The site on alpha-ribazole phosphatase from Burkholderiales poses a mixed chemical problem. Tryptophans and small aliphatic residues lie among charged side chains and exposed loop backbone, so a binder has to cover nonpolar surface without stranding the polar groups around it. All structures and binding outcomes here are computed, and none is measured.

The target sequence: MTAFHAWRHPRPQHVAGRCIGRTDVAVDRRKAKRLAHRIRAAARREGWAHVVWSSPLRRCADVGRWLARWGWRHRIDARLCELDFGDWDGRRWDDIGAAPVDAWCADFLHGAPGGGESVAQLLSRCRALLHELPAQACIVAHAGWLNAARCVHDGVAPARAADWPAAPAYGARVSLPSRV

The starting design, a minibinder of 63 residues: MDPGDTPEDRADKERLWKAFAGRLAELERRLAADPGNEELRIKIEFLERFMRGILGFDPAAFR

Two binder helices meet the target. Each candidate makes its substitutions in the best design so far, initially the starting design.

## Candidate 1: positions 15 and 49

The substitutions are R to D at position 15 and R to F at position 49. Binder R15 forms a salt bridge with target D94, while R49 hydrogen-bonds to the backbone of target A162. The pair is predicted to be deleterious. No reliable pose emerges, and losing either polar interaction could be responsible.

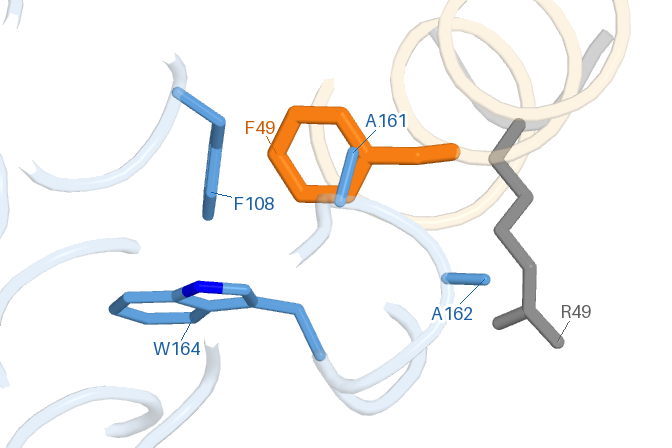
R to F at position 49 near target A162 and W164, with the old side chain gray, the new one orange and target residues blue. Throughout, dashed lines are the polar contacts of just the one model drawn; the text counts only contacts that most of the models share.

## Candidate 2: positions 12 and 50

D to T at position 12 replaces the salt-bridge partner of target R92, and F to I at position 50 replaces a ring against target W93 and V101. The modelled interface deteriorates. With the binder's placement uncertain, lost charge and lost aromatic surface are both plausible causes.

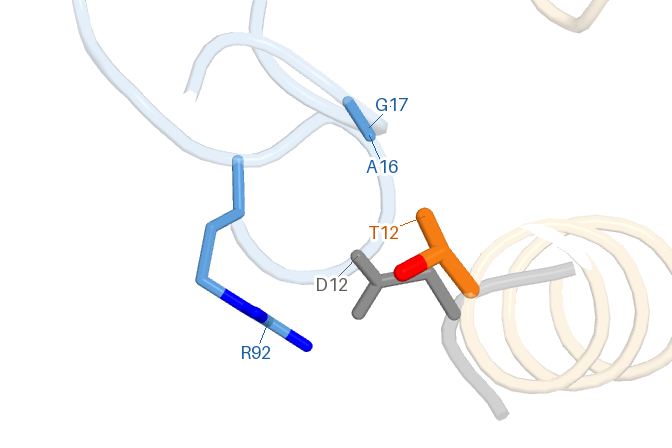
D to T at position 12, beside target A16, G17 and R92.

## Candidate 3: position 20

F to Y at position 20 adds a hydroxyl to a first-helix ring that sits among target W93, G97, A98 and V101. This is expected to reduce affinity. The hydroxyl may be awkward to accommodate in this arrangement, though there is no dependable pose to check.

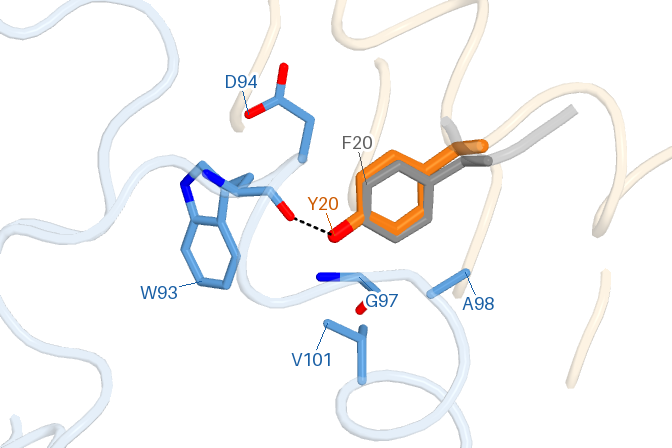
F to Y at position 20, among target W93, G97, A98 and V101.

## Candidate 4: position 16

One turn earlier, L to H at position 16 alters a residue resting against target G17, W93 and D94. By the model, this candidate is far less likely to bind. Its contacts are unresolved, but polar histidine is probably a poor replacement for leucine beside the tryptophan.

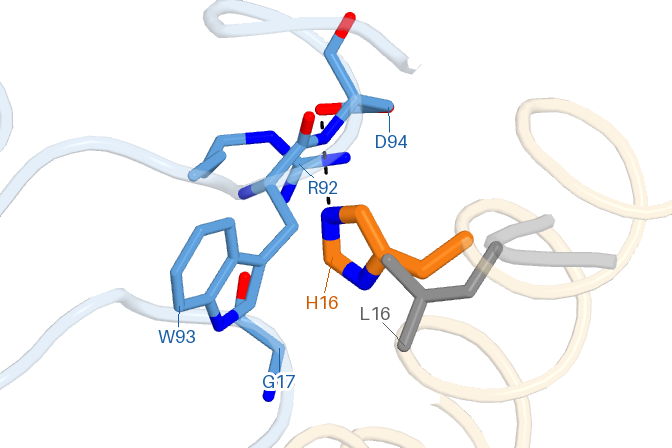
L to H at position 16, with target G17, W93 and D94.

## Candidate 5: positions 15, 16 and 50

This candidate combines R to I at position 15, L to R at position 16 and F to W at position 50. Between them, the old residues cover target G17, W93, D94 and V101. Predicted affinity falls, and the pose is uncertain. Charge at 16 or bulk at 50 might disturb packing around target W93.

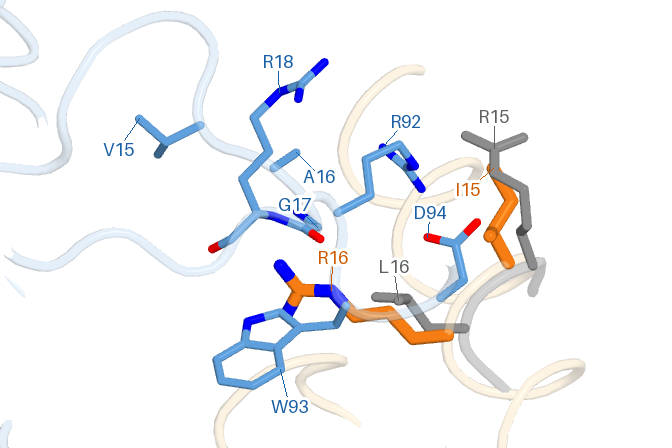
R to I at position 15 and L to R at position 16, overlaid on the earlier pose near target G17, R92, W93 and D94.

## Candidate 6: positions 49, 50 and 55

The second helix takes R to K at position 49, F to Y at position 50 and L to Y at position 55. Binder R49 reaches the backbone of target A162, and the other two touch target W93. The modelled interface deteriorates sharply, leaving no trustworthy pose. Two new hydroxyls near nonpolar surface may contribute.

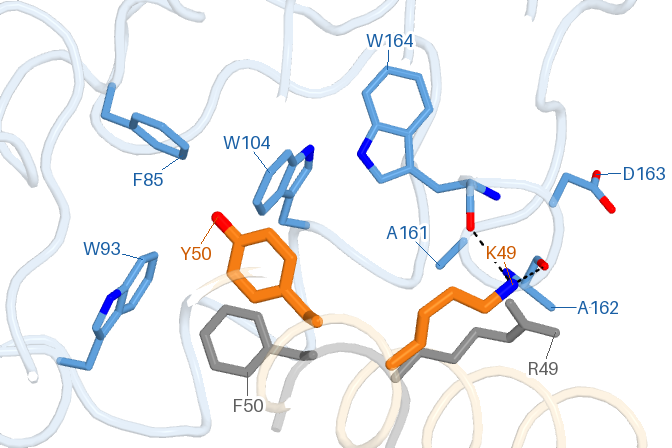
R to K at position 49 and F to Y at position 50, near target W93, W104 and A162.

## Candidate 7: position 12

D to E at position 12 lengthens the partner of target R92 by one methylene. The substitution is predicted to be strongly deleterious, and the starting design remains the best so far. Since charge is preserved, reach or geometry presumably matters, although the binder cannot be placed well enough to tell.

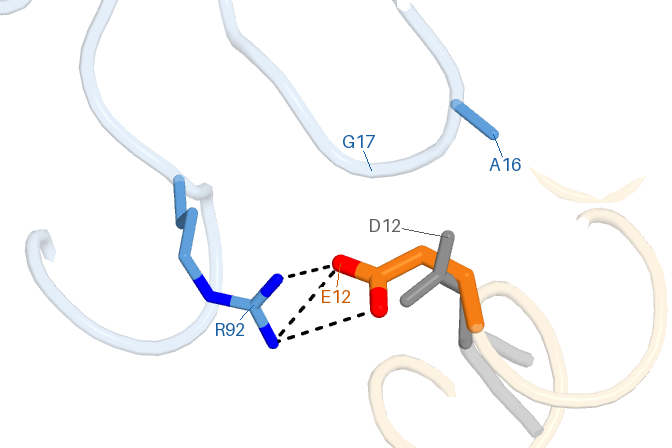
D to E at position 12, next to target A16, G17 and R92.

## Candidate 8: positions 20 and 46

F to Y at position 20 returns, alongside F to D at position 46. Binder F20 lies by target W93 and V101, and F46 against target W104, C105, F108 and A161. The modelled interface improves, and both substitutions are carried forward.

The binder shifts. Its D46 forms a salt bridge with target R160 and a hydrogen bond to the backbone of A162, while its Y20 only grazes target V101. Because the tyrosine alone is unfavorable, the aspartate probably drives the gain by satisfying these polar groups, though it is never tested without the tyrosine.

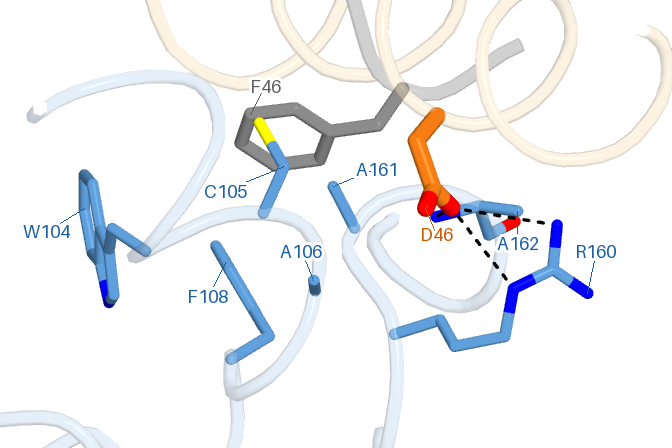
F to D at position 46, with target W104, C105, R160 and A162.

## Candidate 9: position 15

R to I at position 15 now comes alone. The arginine pairs with target D94 but also sits near the like charge of target R92. The substitution is expected to enhance affinity greatly, and it is kept.

The isoleucine merely brushes target A16 and G17. Elsewhere, binder D12 switches its salt bridge from target R92 to R11, which binder E8 and D9 also contact. Relief of repulsion and this rearrangement seem likelier explanations than the isoleucine's own packing.

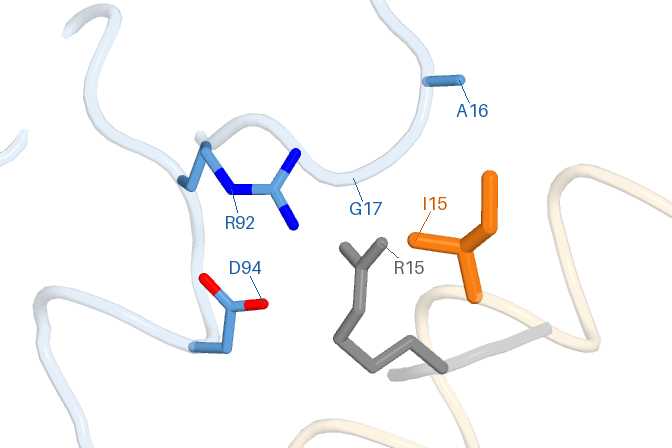
R to I at position 15, near target A16, G17, R92 and D94.

## Candidate 10: positions 8, 12 and 54

E to D at position 8 and D to S at position 12 alter two partners of target R11. I to L at position 54 reshapes a residue against target W93, W104, F108 and W164. Binding becomes much less likely in the model, with no settled pose. A weaker acidic cluster or altered branching among the aromatics could explain it.

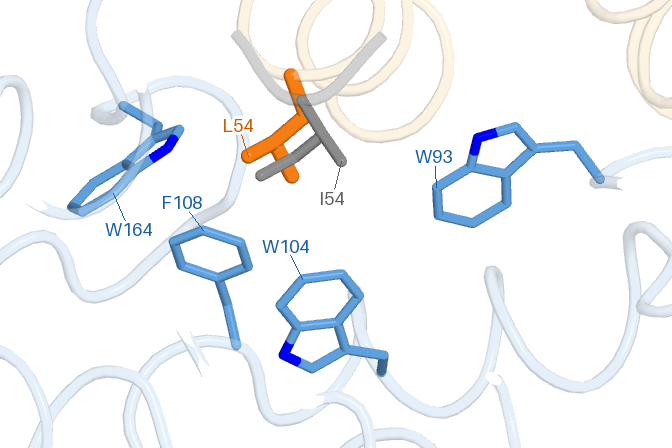
I to L at position 54, among target W93, W104, F108 and W164.

## Candidate 11: positions 12, 54 and 55

Here D to I at position 12 accompanies I to L at position 54 and L to F at position 55. The aspartate pairs with target R11, and both aliphatic residues touch target W93. Together they are predicted to be highly deleterious. New contacts cannot be assigned, but a lost salt bridge and crowding at the tryptophan are reasonable suspects.

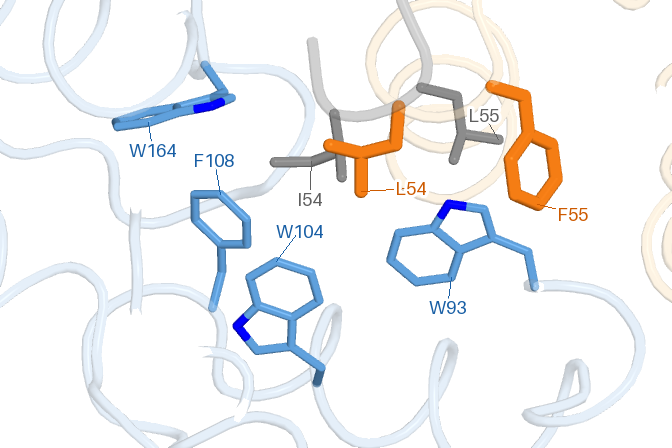
I to L at position 54 and L to F at position 55, by target W93, W104 and W164.

## Candidate 12: positions 12 and 49

D to N at position 12 neutralizes a partner of target R11. R to I at position 49 replaces a residue that now hydrogen-bonds to the backbone of target A162 and W164. Expected affinity drops steeply.

In a shifted pose, binder N12 hydrogen-bonds to target R92, and I49 retains only packing against target A162. Binder E8 and D9 lose their packing with target R11, suggesting that disruption of the acidic cluster is part of the cost.

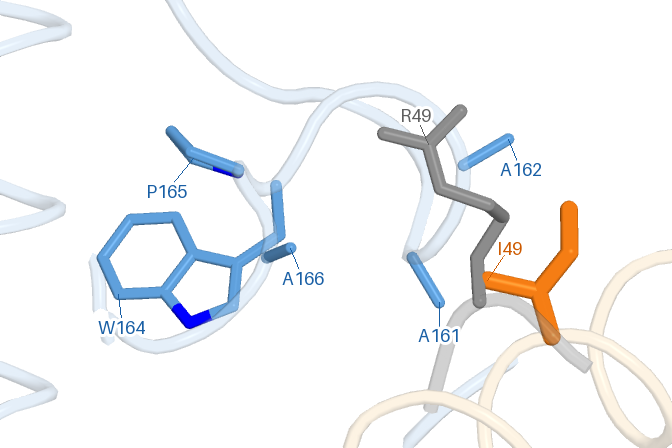
R to I at position 49, beside target A162 and W164.

## Candidate 13: positions 9 and 50

D to Y at position 9 replaces another salt-bridge partner of target R11, while F to V at position 50 shrinks the residue covering target W93, V101, W104 and C105. The modelled interface deteriorates severely. No pose is convincing, but valine probably cannot fill the ring's space, and the missing charge may add to the loss.

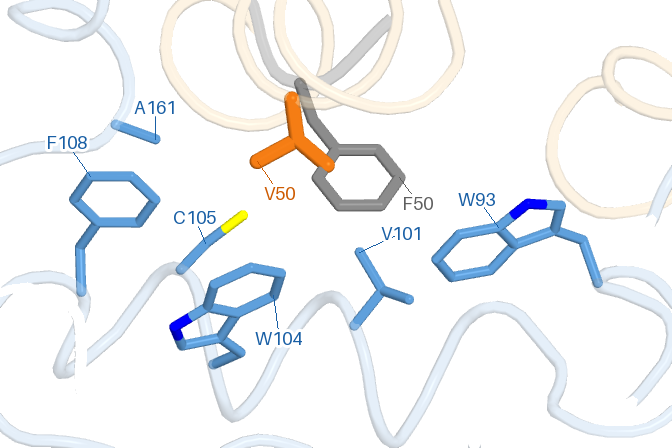
F to V at position 50, facing target W93, V101, W104 and C105.

## Candidate 14: positions 46, 50 and 52

The substitutions are D to N at position 46, F to Y at position 50 and R to Q at position 52. The old residues meet target R160, the W93 and W104 patch, and the A166 and A167 loop, respectively. The model makes this candidate far less likely to bind and leaves its placement unclear. Neutralizing 46 or burying a hydroxyl at 50 could each be costly.

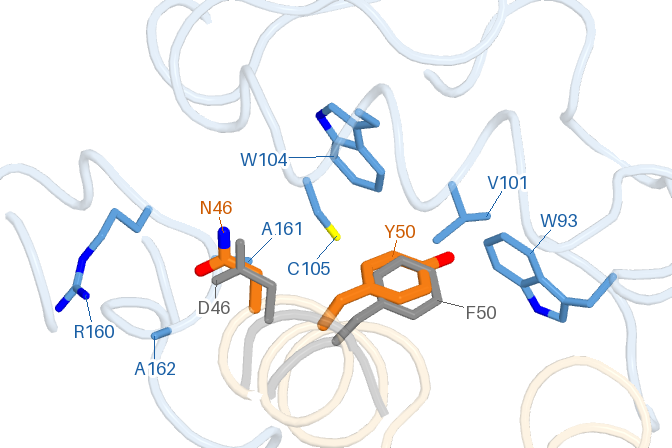
F to Y at position 50 and D to N at position 46, with target W93, W104 and R160.

## Candidate 15: positions 12, 46 and 50

D to E at position 12 and D to S at position 46 alter the partners of target R11 and R160, and F to M at position 50 replaces the ring against target W93 and V101. A large loss of affinity is predicted.

Binder E12 pairs with target R92 instead, and S46 makes no salt bridge. The methionine touches target W104, C105, F108 and A161 but leaves W93 and V101. Any of these changes may contribute.

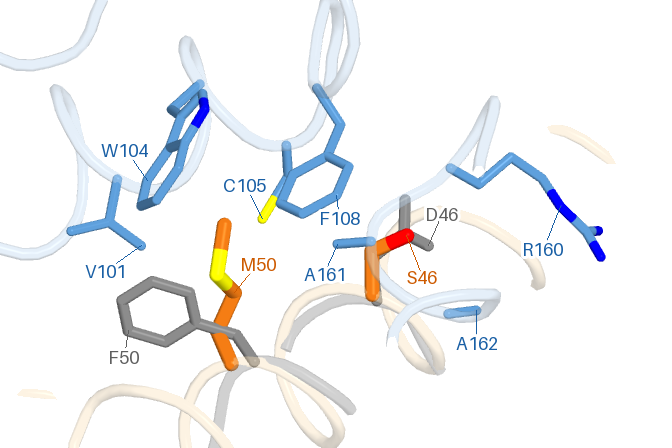
F to M at position 50 and D to S at position 46, near target W104, C105, R160 and A161.

## Candidate 16: positions 37, 40 and 49

N to D at position 37, in a loop, and L to A at position 40, in the second helix, alter residues with no consistent target contact. R to G at position 49 removes the side chain reaching the backbone of target A162 and W164. The combination is predicted to be beneficial and becomes the best design so far.

Positions 37 and 40 still make no lasting contact, and the glycine scarcely reaches target A161 and A162. Binder D12 gains a hydrogen bond to the backbone of target G17, and the backbone of binder I42 gains one to target R160. Removing the arginine may let the helices settle, but no substitution is isolated.

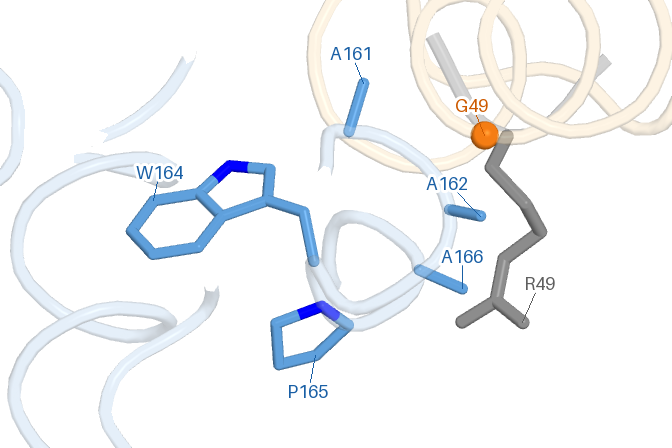
R to G at position 49, alongside target A161, A162 and W164.

## Candidate 17: positions 23 and 42

R to H at position 23 changes a residue that touches target A98 and pairs with D102. I to Y at position 42 changes one whose backbone bonds to target R160. The pair is predicted to be neutral and is not kept. Histidine hydrogen-bonds to target D102, perhaps partly replacing the salt bridge, while tyrosine preserves the backbone bond and leans against target R160.

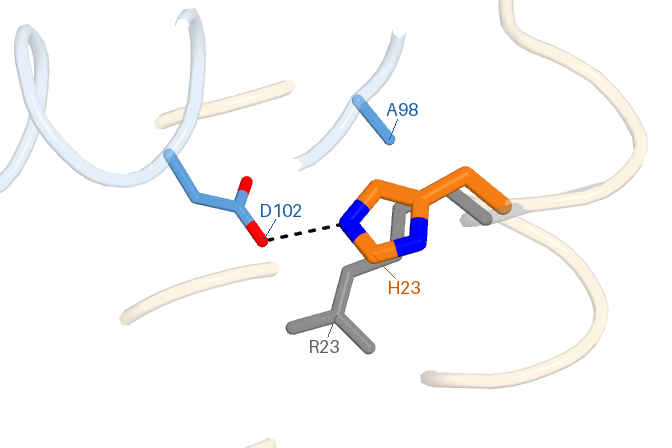
R to H at position 23, opposite target A98 and D102.

## Candidate 18: position 52

R to L at position 52 replaces a residue that rests on target A166 and shares a backbone-to-backbone hydrogen bond with A167. Expected affinity is essentially unchanged, so arginine stays. Leucine makes both contacts, suggesting that neither needs the charge.

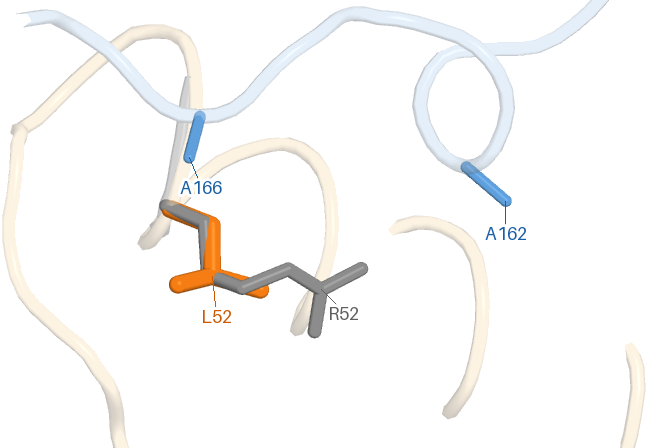
R to L at position 52, near target A162 and A166.

## What the target wants

The best design overall is candidate 16, whose confidently modelled interface ranks far above the start. It carries I15, Y20, D37, A40, D46 and G49.

Its sequence: MDPGDTPEDRADKEILWKAYAGRLAELERRLAADPGDEEARIKIEDLEGFMRGILGFDPAAFR

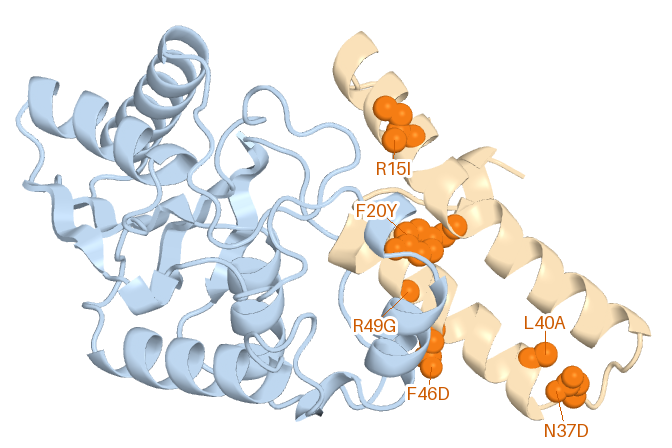
The whole final complex, with the target pale blue, the binder pale orange and side chains that differ from the start as orange spheres.

The predictions favor a nonpolar center, with binder L16, F50, I54 and L55 gathered around target W93, and F50 and I54 also reaching target W104. Histidine at 16 is disfavored, as is every candidate altering 50, 54 or 55, although those three are never changed alone. Binder Y20 ends up packing in this center and hydrogen-bonding to the backbone of target W93 and G97, but it appears in favored designs only with D46.

Around that center, the predictions favor acids facing the target's arginines: binder E8, D9 and D12 toward target R11, and binder E45 and D46 toward target R160. Aspartate is preferred at 12, where even glutamate fares poorly, and isoleucine is preferred to arginine at 15.

Binder positions 42 and 52 hydrogen-bond through their backbones and appear more tolerant, 23 seems to accept another hydrogen-bonding partner for target D102, and 49 can do without a side chain in the final context. By the model, the things to avoid are positive charge beside target R92, loss of the short acids at 12 and 46, and added polarity or altered shape at 16, 50, 54 and 55.